Side-chain replacements in a minibinder for AhpD

An arginine in a loop rich in basic residues marked the binding site on the target, alkyl hydroperoxide reductase AhpD from Anaeromyxobacter dehalogenans. A 64-residue minibinder lay across this loop and the neighbouring helices. All structures and binding effects described here were computed, and none was measured.

Target sequence: MAALDAIREALPEPARDIKLNLQAVLQPGTLTPAQRWGVAVATAAAARNERLLAAALADARAEVEPAVIEDALAAAAVMAMNNVYYRFRHMVGKASYAEKPARLRMNRLVKPAASKVDFELFALAVSAVNGCETCVRSHEQVVVAGGLSEDQVHEAVRIAAVLHAAAVSLELAGYAAVPSAAAAAG

Starting binder sequence: RSEEDEEEEELMLQDLFMAFRFFQPYYDFMVRNGDDGDDEERRQLDLTARAFAAAARRYIERFV

Predicted complex (target, then binder):
Amino acid sequence: MAALDAIREALPEPARDIKLNLQAVLQPGTLTPAQRWGVAVATAAAARNERLLAAALADARAEVEPAVIEDALAAAAVMAMNNVYYRFRHMVGKASYAEKPARLRMNRLVKPAASKVDFELFALAVSAVNGCETCVRSHEQVVVAGGLSEDQVHEAVRIAAVLHAAAVSLELAGYAAVPSAAAAAG
Amino acid sequence: RSEEDEEEEELMLQDLFMAFRFFQPYYDFMVRNGDDGDDEERRQLDLTARAFAAAARRYIERFV
Repeated sequence: MAALDAIREALPEPARDIKLNLQAVLQPGTLTPAQRWGVAVATAAAARNERLLAAALADARAEVEPAVIEDALAAAAVMAMNNVYYRFRHMVGKASYAEKPARLRMNRLVKPAASKVDFELFALAVSAVNGCETCVRSHEQVVVAGGLSEDQVHEAVRIAAVLHAAAVSLELAGYAAVPSAAAAAG
Repeated sequence: RSEEDEEEEELMLQDLFMAFRFFQPYYDFMVRNGDDGDDEERRQLDLTARAFAAAARRYIERFV
């Protein structure tokens, strides 16, 4: 976790709770390494902070096969689209929209490079970050039917929540800085 | 079959796949609990069932 340790050290004092949580949530738990690091990469991508994503990728590459990383990135991309579209259909709730063909390609969701169940877990975590209720419900049902426990789902969402908060916290760093006496003199 | 037909079938199957995925939770709720859902859950079951039926009908008419 060398790259994510650097992220953790960069978090400002107002984000101290997130700094502590970032260290804790990526420790071994109920998820496999592929699941843990796939969720971390997918949610870092969904959080849209380049520095965080680069760190998550660097650490994940030491732990998991490239196919896992490819699926995590694909889950973030596909859910960025699906979470907008299907949240719209759910929120408006009109039969005329529900009956229209979506005509949106999502091949990787249908045929992921690695584990189908793990792709759905990444999609669940990203959907939680993006706030698509109907998507979260759908993905949770699939991963549980595919053999994951509620504890494993809960761990994945804890990772997603902390990674999202870490992205926000990095944006705070410049605003938390206090000019040094040397800088104020120049 | 043309490359255009293969692409269209793939797109329709993905639409059908997604329609079923959103329908399934409401169907499973109804099977487990009977028709005891509130008005919103019943409305969502109807909407997702309609989406699934429409996607299935389009696929059958075009490729079956």

That arginine, target R105, formed a salt bridge with binder E10. The binder's first helix ran from there to target Q141, while its second lay along the target from H90 to P101. Throughout, residues numbered above 64 belong to the target and the rest to the binder. Each variant was made from the current lead, initially the starting design, and only improvements were carried forward.

The first variant, L11F, was predicted to be equivalent to the starting design. Leucine and phenylalanine at this first-helix position both rested against target R103, L104 and R105, so the larger ring found no new partner. Leucine was retained.

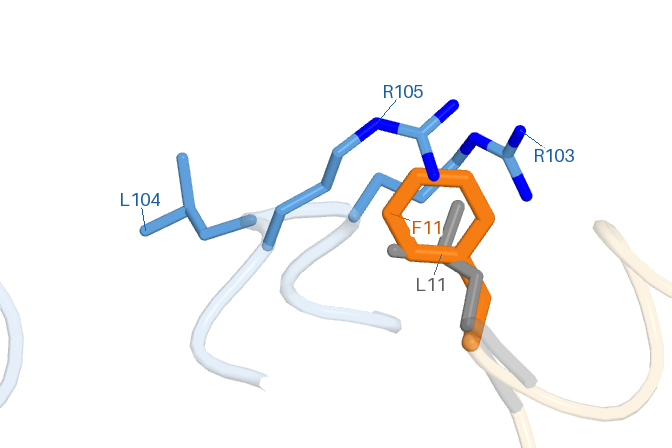
L11F beside target R103, L104 and R105, with the old side chain in gray, the new one in orange and target residues in blue. Dashes in these pictures mark polar contacts in a single prediction; some don't hold up in repeat predictions, and the text doesn't count them.

Under Q24M, the predicted affinity rose. Further along the first helix, glutamine had lain against target Q141, which methionine only grazed, and a salt bridge appeared between binder E41 and target R137. The local contacts did not explain the gain, which may have been indirect. This variant became the current lead.

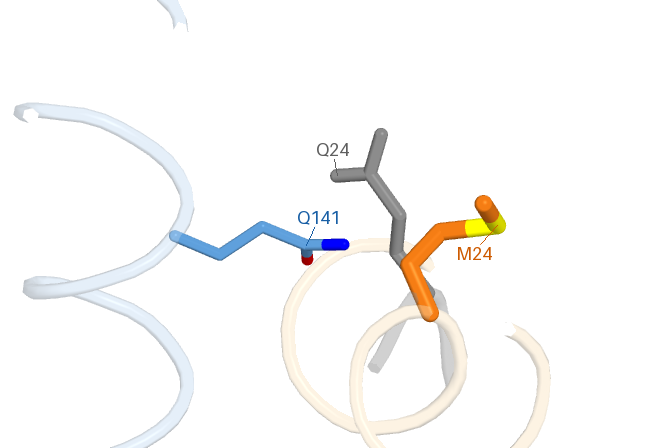
Q24M beside target Q141.

When E8L was applied, binding was expected to persist essentially unchanged. Glutamate near the start of the first helix had formed a salt bridge with target R103, whereas leucine made no lasting contact. That ion pair apparently contributed little, as is common where water competes for the charges. The replacement was set aside.

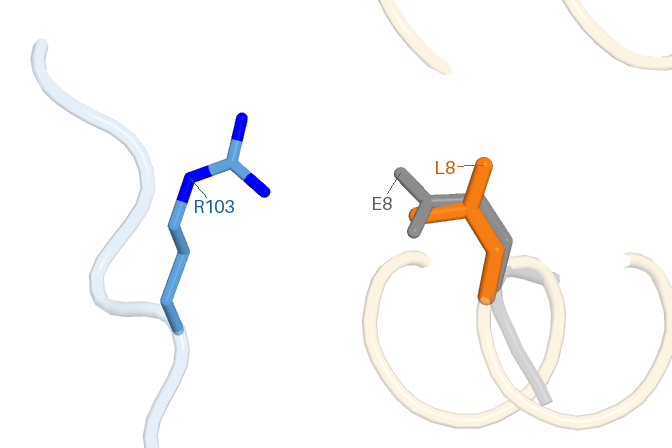
E8L beside target R103.

For Q44T, the prediction was better binding. In the second helix, glutamine had hydrogen-bonded to both the backbone and side chain of target H90. Threonine gave up those bonds but stayed against the histidine, while binder Y26 met target T134 and binder R50 met target A95. The shorter side chain may have let these neighbours settle closer, and it joined the current lead.

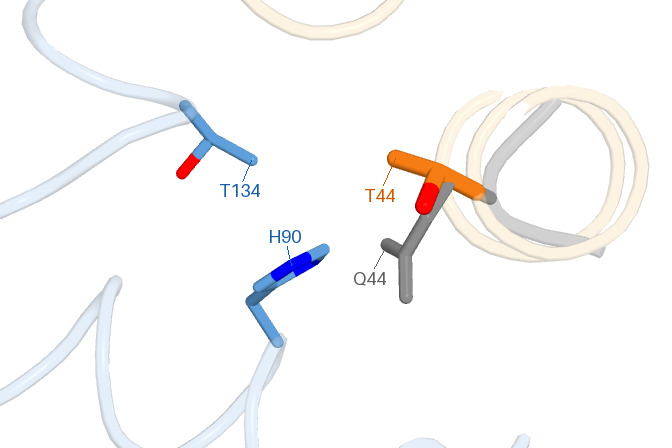
Q44T beside target H90 and T134.

With F29I, E40D and T44Q together, the modelled binder gripped the target about as well as before. Position 29 still only brushed target R137, and position 40 kept a negative charge near target E133. The restored glutamine touched H90 without its earlier hydrogen bonds. Binder R43 gained contact with target G93 as Y26 lost T134, so small effects may have cancelled. None of the three was kept.

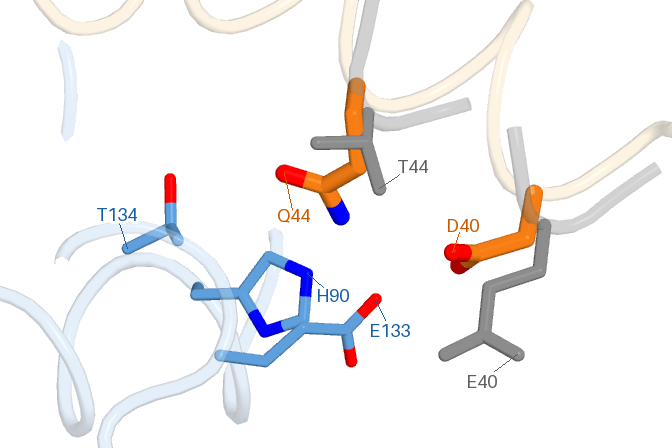
T44Q and E40D beside target H90, E133 and T134.

Compared with the current lead, R58F was predicted to be worse. Arginine, late in the second helix, had rested on target P101 and donated a hydrogen bond to the backbone of E99. Phenylalanine preserved the proline contact but had no side-chain donor, which may have contributed to the decline. Arginine stayed.

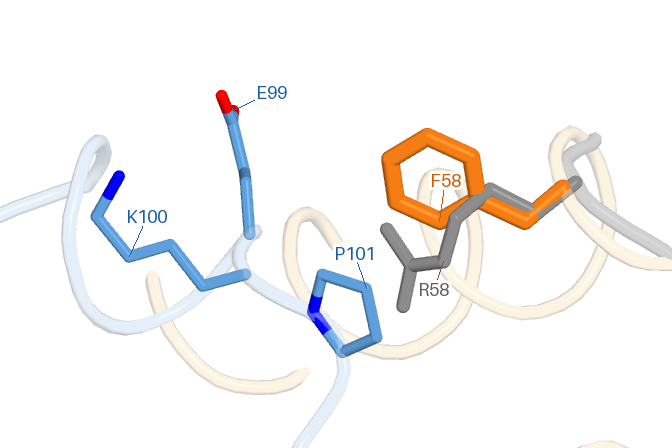
R58F beside target E99, K100 and P101.

Under E40D alone, the computed affinity hardly moved. Shortening this second-helix side chain by one carbon still left a carboxylate near target E133, so any repulsion presumably remained. The current lead was unchanged.

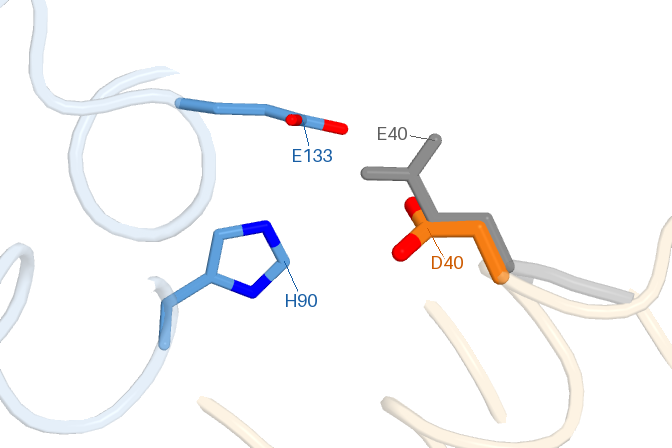
E40D beside target H90 and E133.

When M12L was introduced, binding was expected to stay about the same. Neither side chain at this first-helix position made sustained contact with the target, so the exchange of one hydrophobic group for another had little to alter. Methionine was retained.

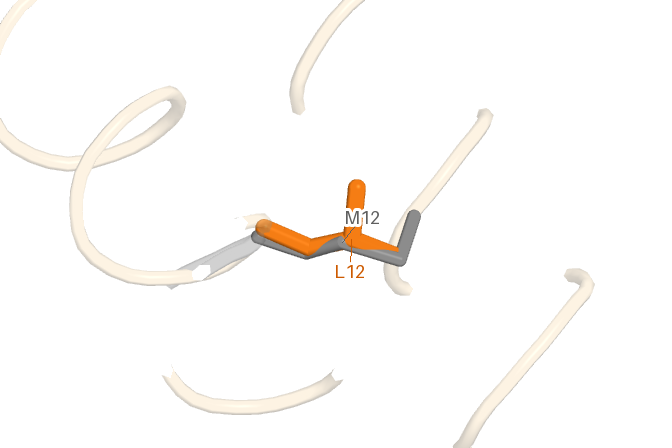
M12L, with no target residue near enough to be drawn.

For T44D, the prediction was weaker binding. Threonine had rested against target H90, and aspartate formed a hydrogen bond to it, but also brought a negative charge close to target E133. The E41 salt bridge to R137 and the R50 contact with A95 both disappeared. Repulsion probably outweighed the new bond, and the replacement was discarded.

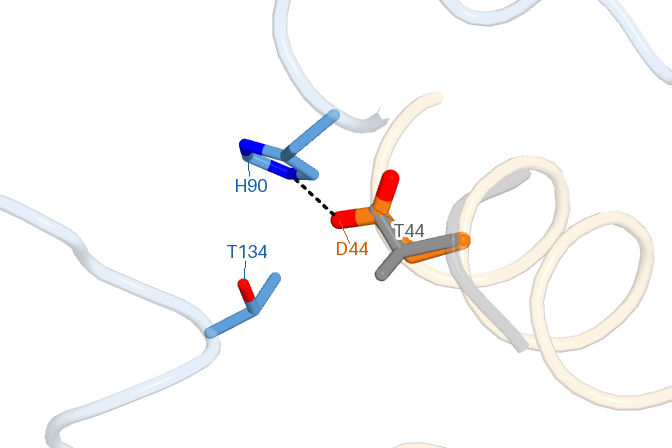
T44D beside target H90 and T134.

With D15T, the modelled binder held the target less well. Aspartate in the first helix had touched target P101 and hydrogen-bonded to the backbone of A102. Threonine touched both residues but bonded to the backbone of R103 instead, and binder Q14 no longer nestled against target M106. The loop seemed to favor the original bonding geometry, and aspartate stayed.

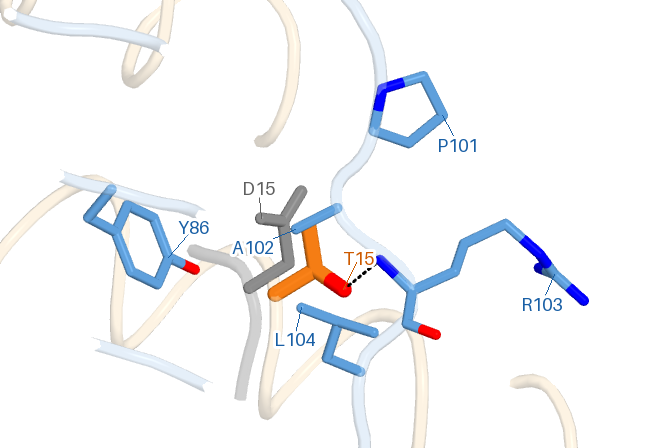
D15T beside target Y86, P101, A102, R103 and L104.

Set against the current lead, A19N was predicted to be better. Alanine, midway along the first helix, had made no stable contact, whereas asparagine reached target R89 and formed a hydrogen bond. An amide oxygen is a good acceptor for arginine, and this added interaction was the likely source of the gain. The replacement was carried forward.

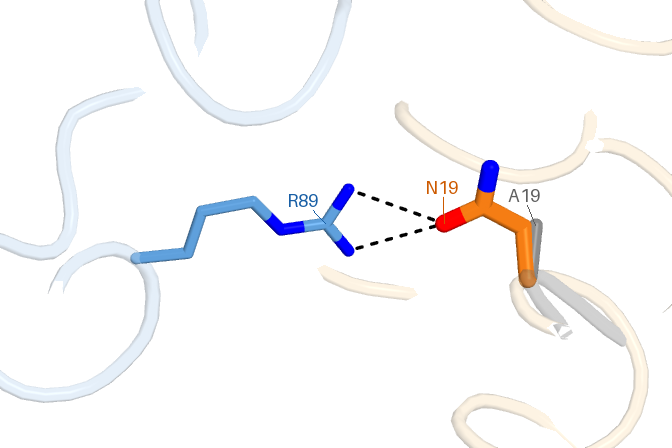
A19N beside target R89.

Under D28N, M30A and R58T together, the predicted affinity stayed about level. Asparagine preserved the hydrogen bond from position 28 to target Q141, and position 30 remained without a regular partner. Threonine lost both of the arginine's contacts, with E99 and P101. The contacts did not explain why this loss was tolerated, although the accompanying replacements may have compensated. The set was not adopted.

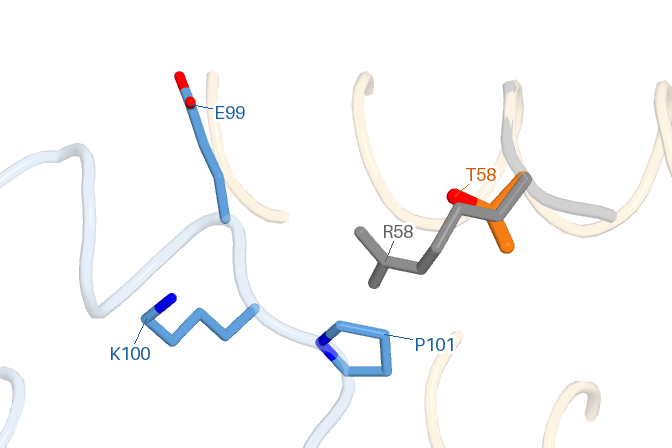
R58T beside target E99, K100 and P101.

When R58H was applied, binding was expected to weaken. Like phenylalanine, histidine stayed against target P101 but lacked the bond to the E99 backbone. Binder M18 also lost target Y86, and L47 lost A95. Since the threonine-containing variant had tolerated the missing bond, an awkward fit of a ring here may also have mattered. Arginine again stayed.

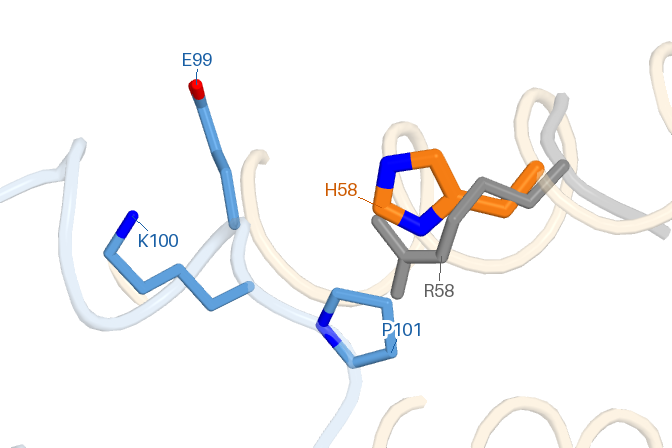
R58H beside target E99, K100 and P101.

For E7D, the prediction was no appreciable difference. Glutamate, early in the first helix, had scarcely reached target R105, while aspartate formed a salt bridge with it. As at position 8, an ion pair at this end of the interface seemed to count for little by itself. The current lead stood.

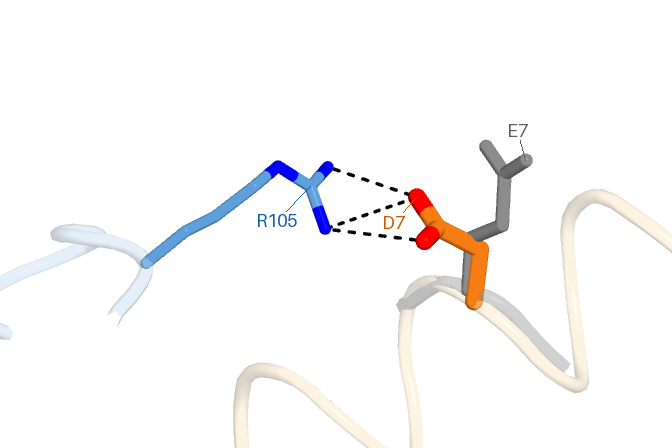
E7D beside target R105.

With E7D, P25V and T44Q together, the modelled binder gripped the target better. D7 again paired with R105, and Q44 added a bond to the backbone of H90. Proline at position 25 had lain against target R137 and Q141, whereas valine lay against R137 and S138, and the adjacent Y26 gained a hydrogen bond to T134. Proline lacks the backbone hydrogen that normally holds a helix together, so its removal may have eased the first helix into place, but P25V was never tested alone. All three replacements entered the current lead.

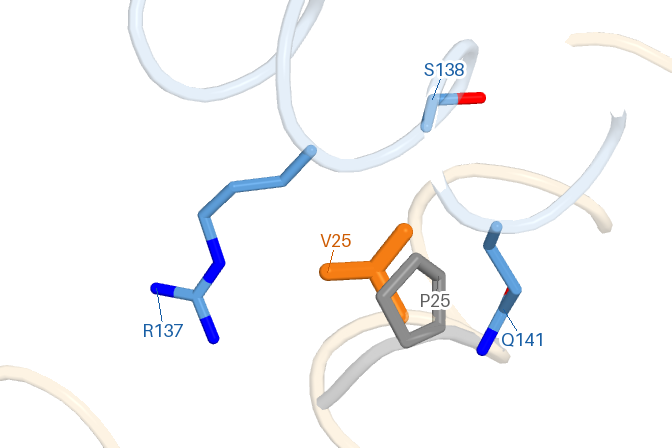
P25V beside target R137, S138 and Q141.

Relative to that lead, the combination of L11Y, R50L and A54L was predicted to be far worse. L11 had rested on the target loop from R103 to R105, and R50 and A54 had both touched E99. The variant could not be placed reliably on the target, so its contacts were unknown. Leucines may have crowded the charged E99, but no single replacement could be blamed, and all were discarded.

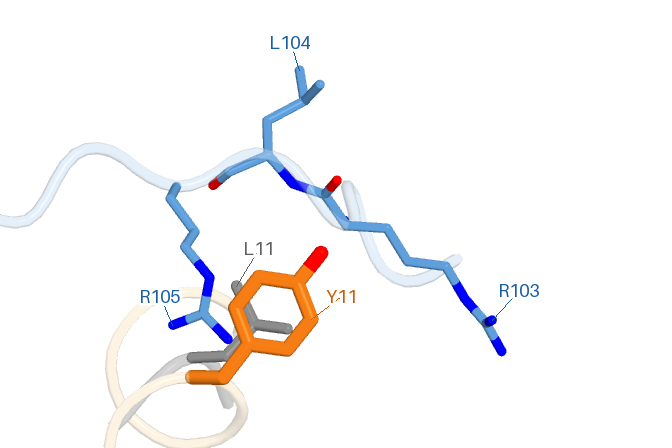
L11Y beside target R103, L104 and R105.

Under L11F, Y26H and F29E together, the computed affinity fell. F11 kept the loop contacts, as it had when tested alone, and position 29 remained at the fringe of R137. Tyrosine at position 26 had bonded to target T134 and leaned on R137, whereas the shorter histidine lost the bond and most of that contact. This was a plausible cause, though not an isolated one. The variant was set aside.

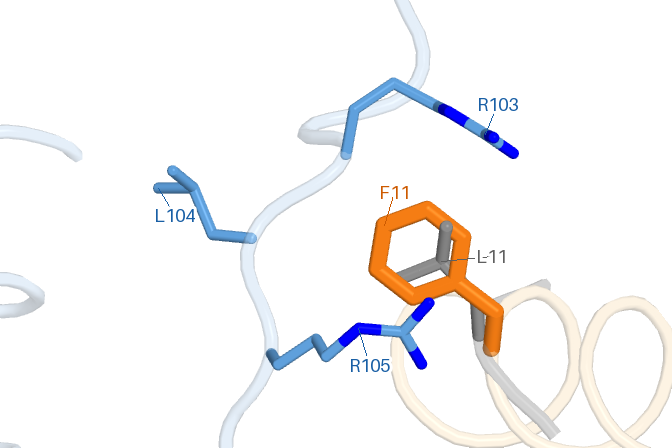
L11F beside target R103, L104 and R105.

The best design overall carried E7D, A19N, Q24M and P25V, with position 44 returned to its original glutamine. It was predicted to bind far better than the starting design, and its interface was modelled with confidence.

Final binder sequence: RSEEDEDEEELMLQDLFMNFRFFMVYYDFMVRNGDDGDDEERRQLDLTARAFAAAARRYIERFV

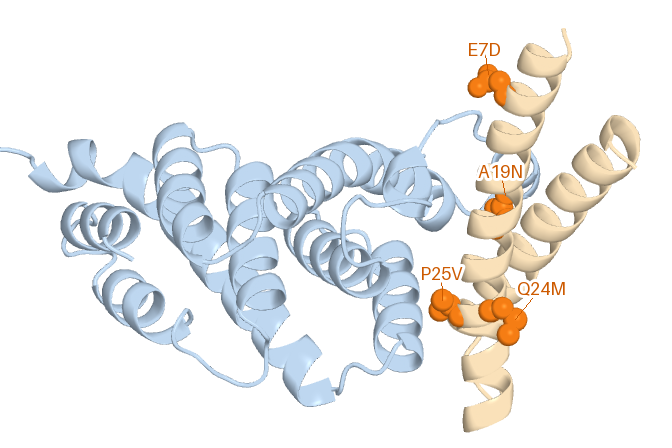
The final complex, with the target in pale blue, the binder in pale orange and side chains that differ from the start as orange spheres.

The predictions favored a first helix that combined nonpolar contact with well-placed hydrogen bonds. L11 lay on the target's basic loop, M18 and F22 met Y86, and V25 sat against R137 and S138, although positions 18 and 22 were never varied. Around these, Q14 and D15 bonded to the loop backbone, R21 paired with E120, Y26 bonded to T134 and D28 to Q141. Single replacements supported aspartate over threonine at 15, an asparagine acceptor for R89 at 19, and methionine over glutamine at 24.

On the second helix, the predictions favored an uncharged polar residue at 44 against H90, with threonine ahead in the direct comparison and glutamine present in the best combination. L47, R50, A51 and A54 covered the target from G93 to E99, and arginine was preferred to either ring tried at 58. The predictions argued against a negative charge at 44, near E133, and against the combinations that put leucines at 50 and 54 or histidine at 26. Adding or removing a single salt bridge at position 7 or 8 made little predicted difference.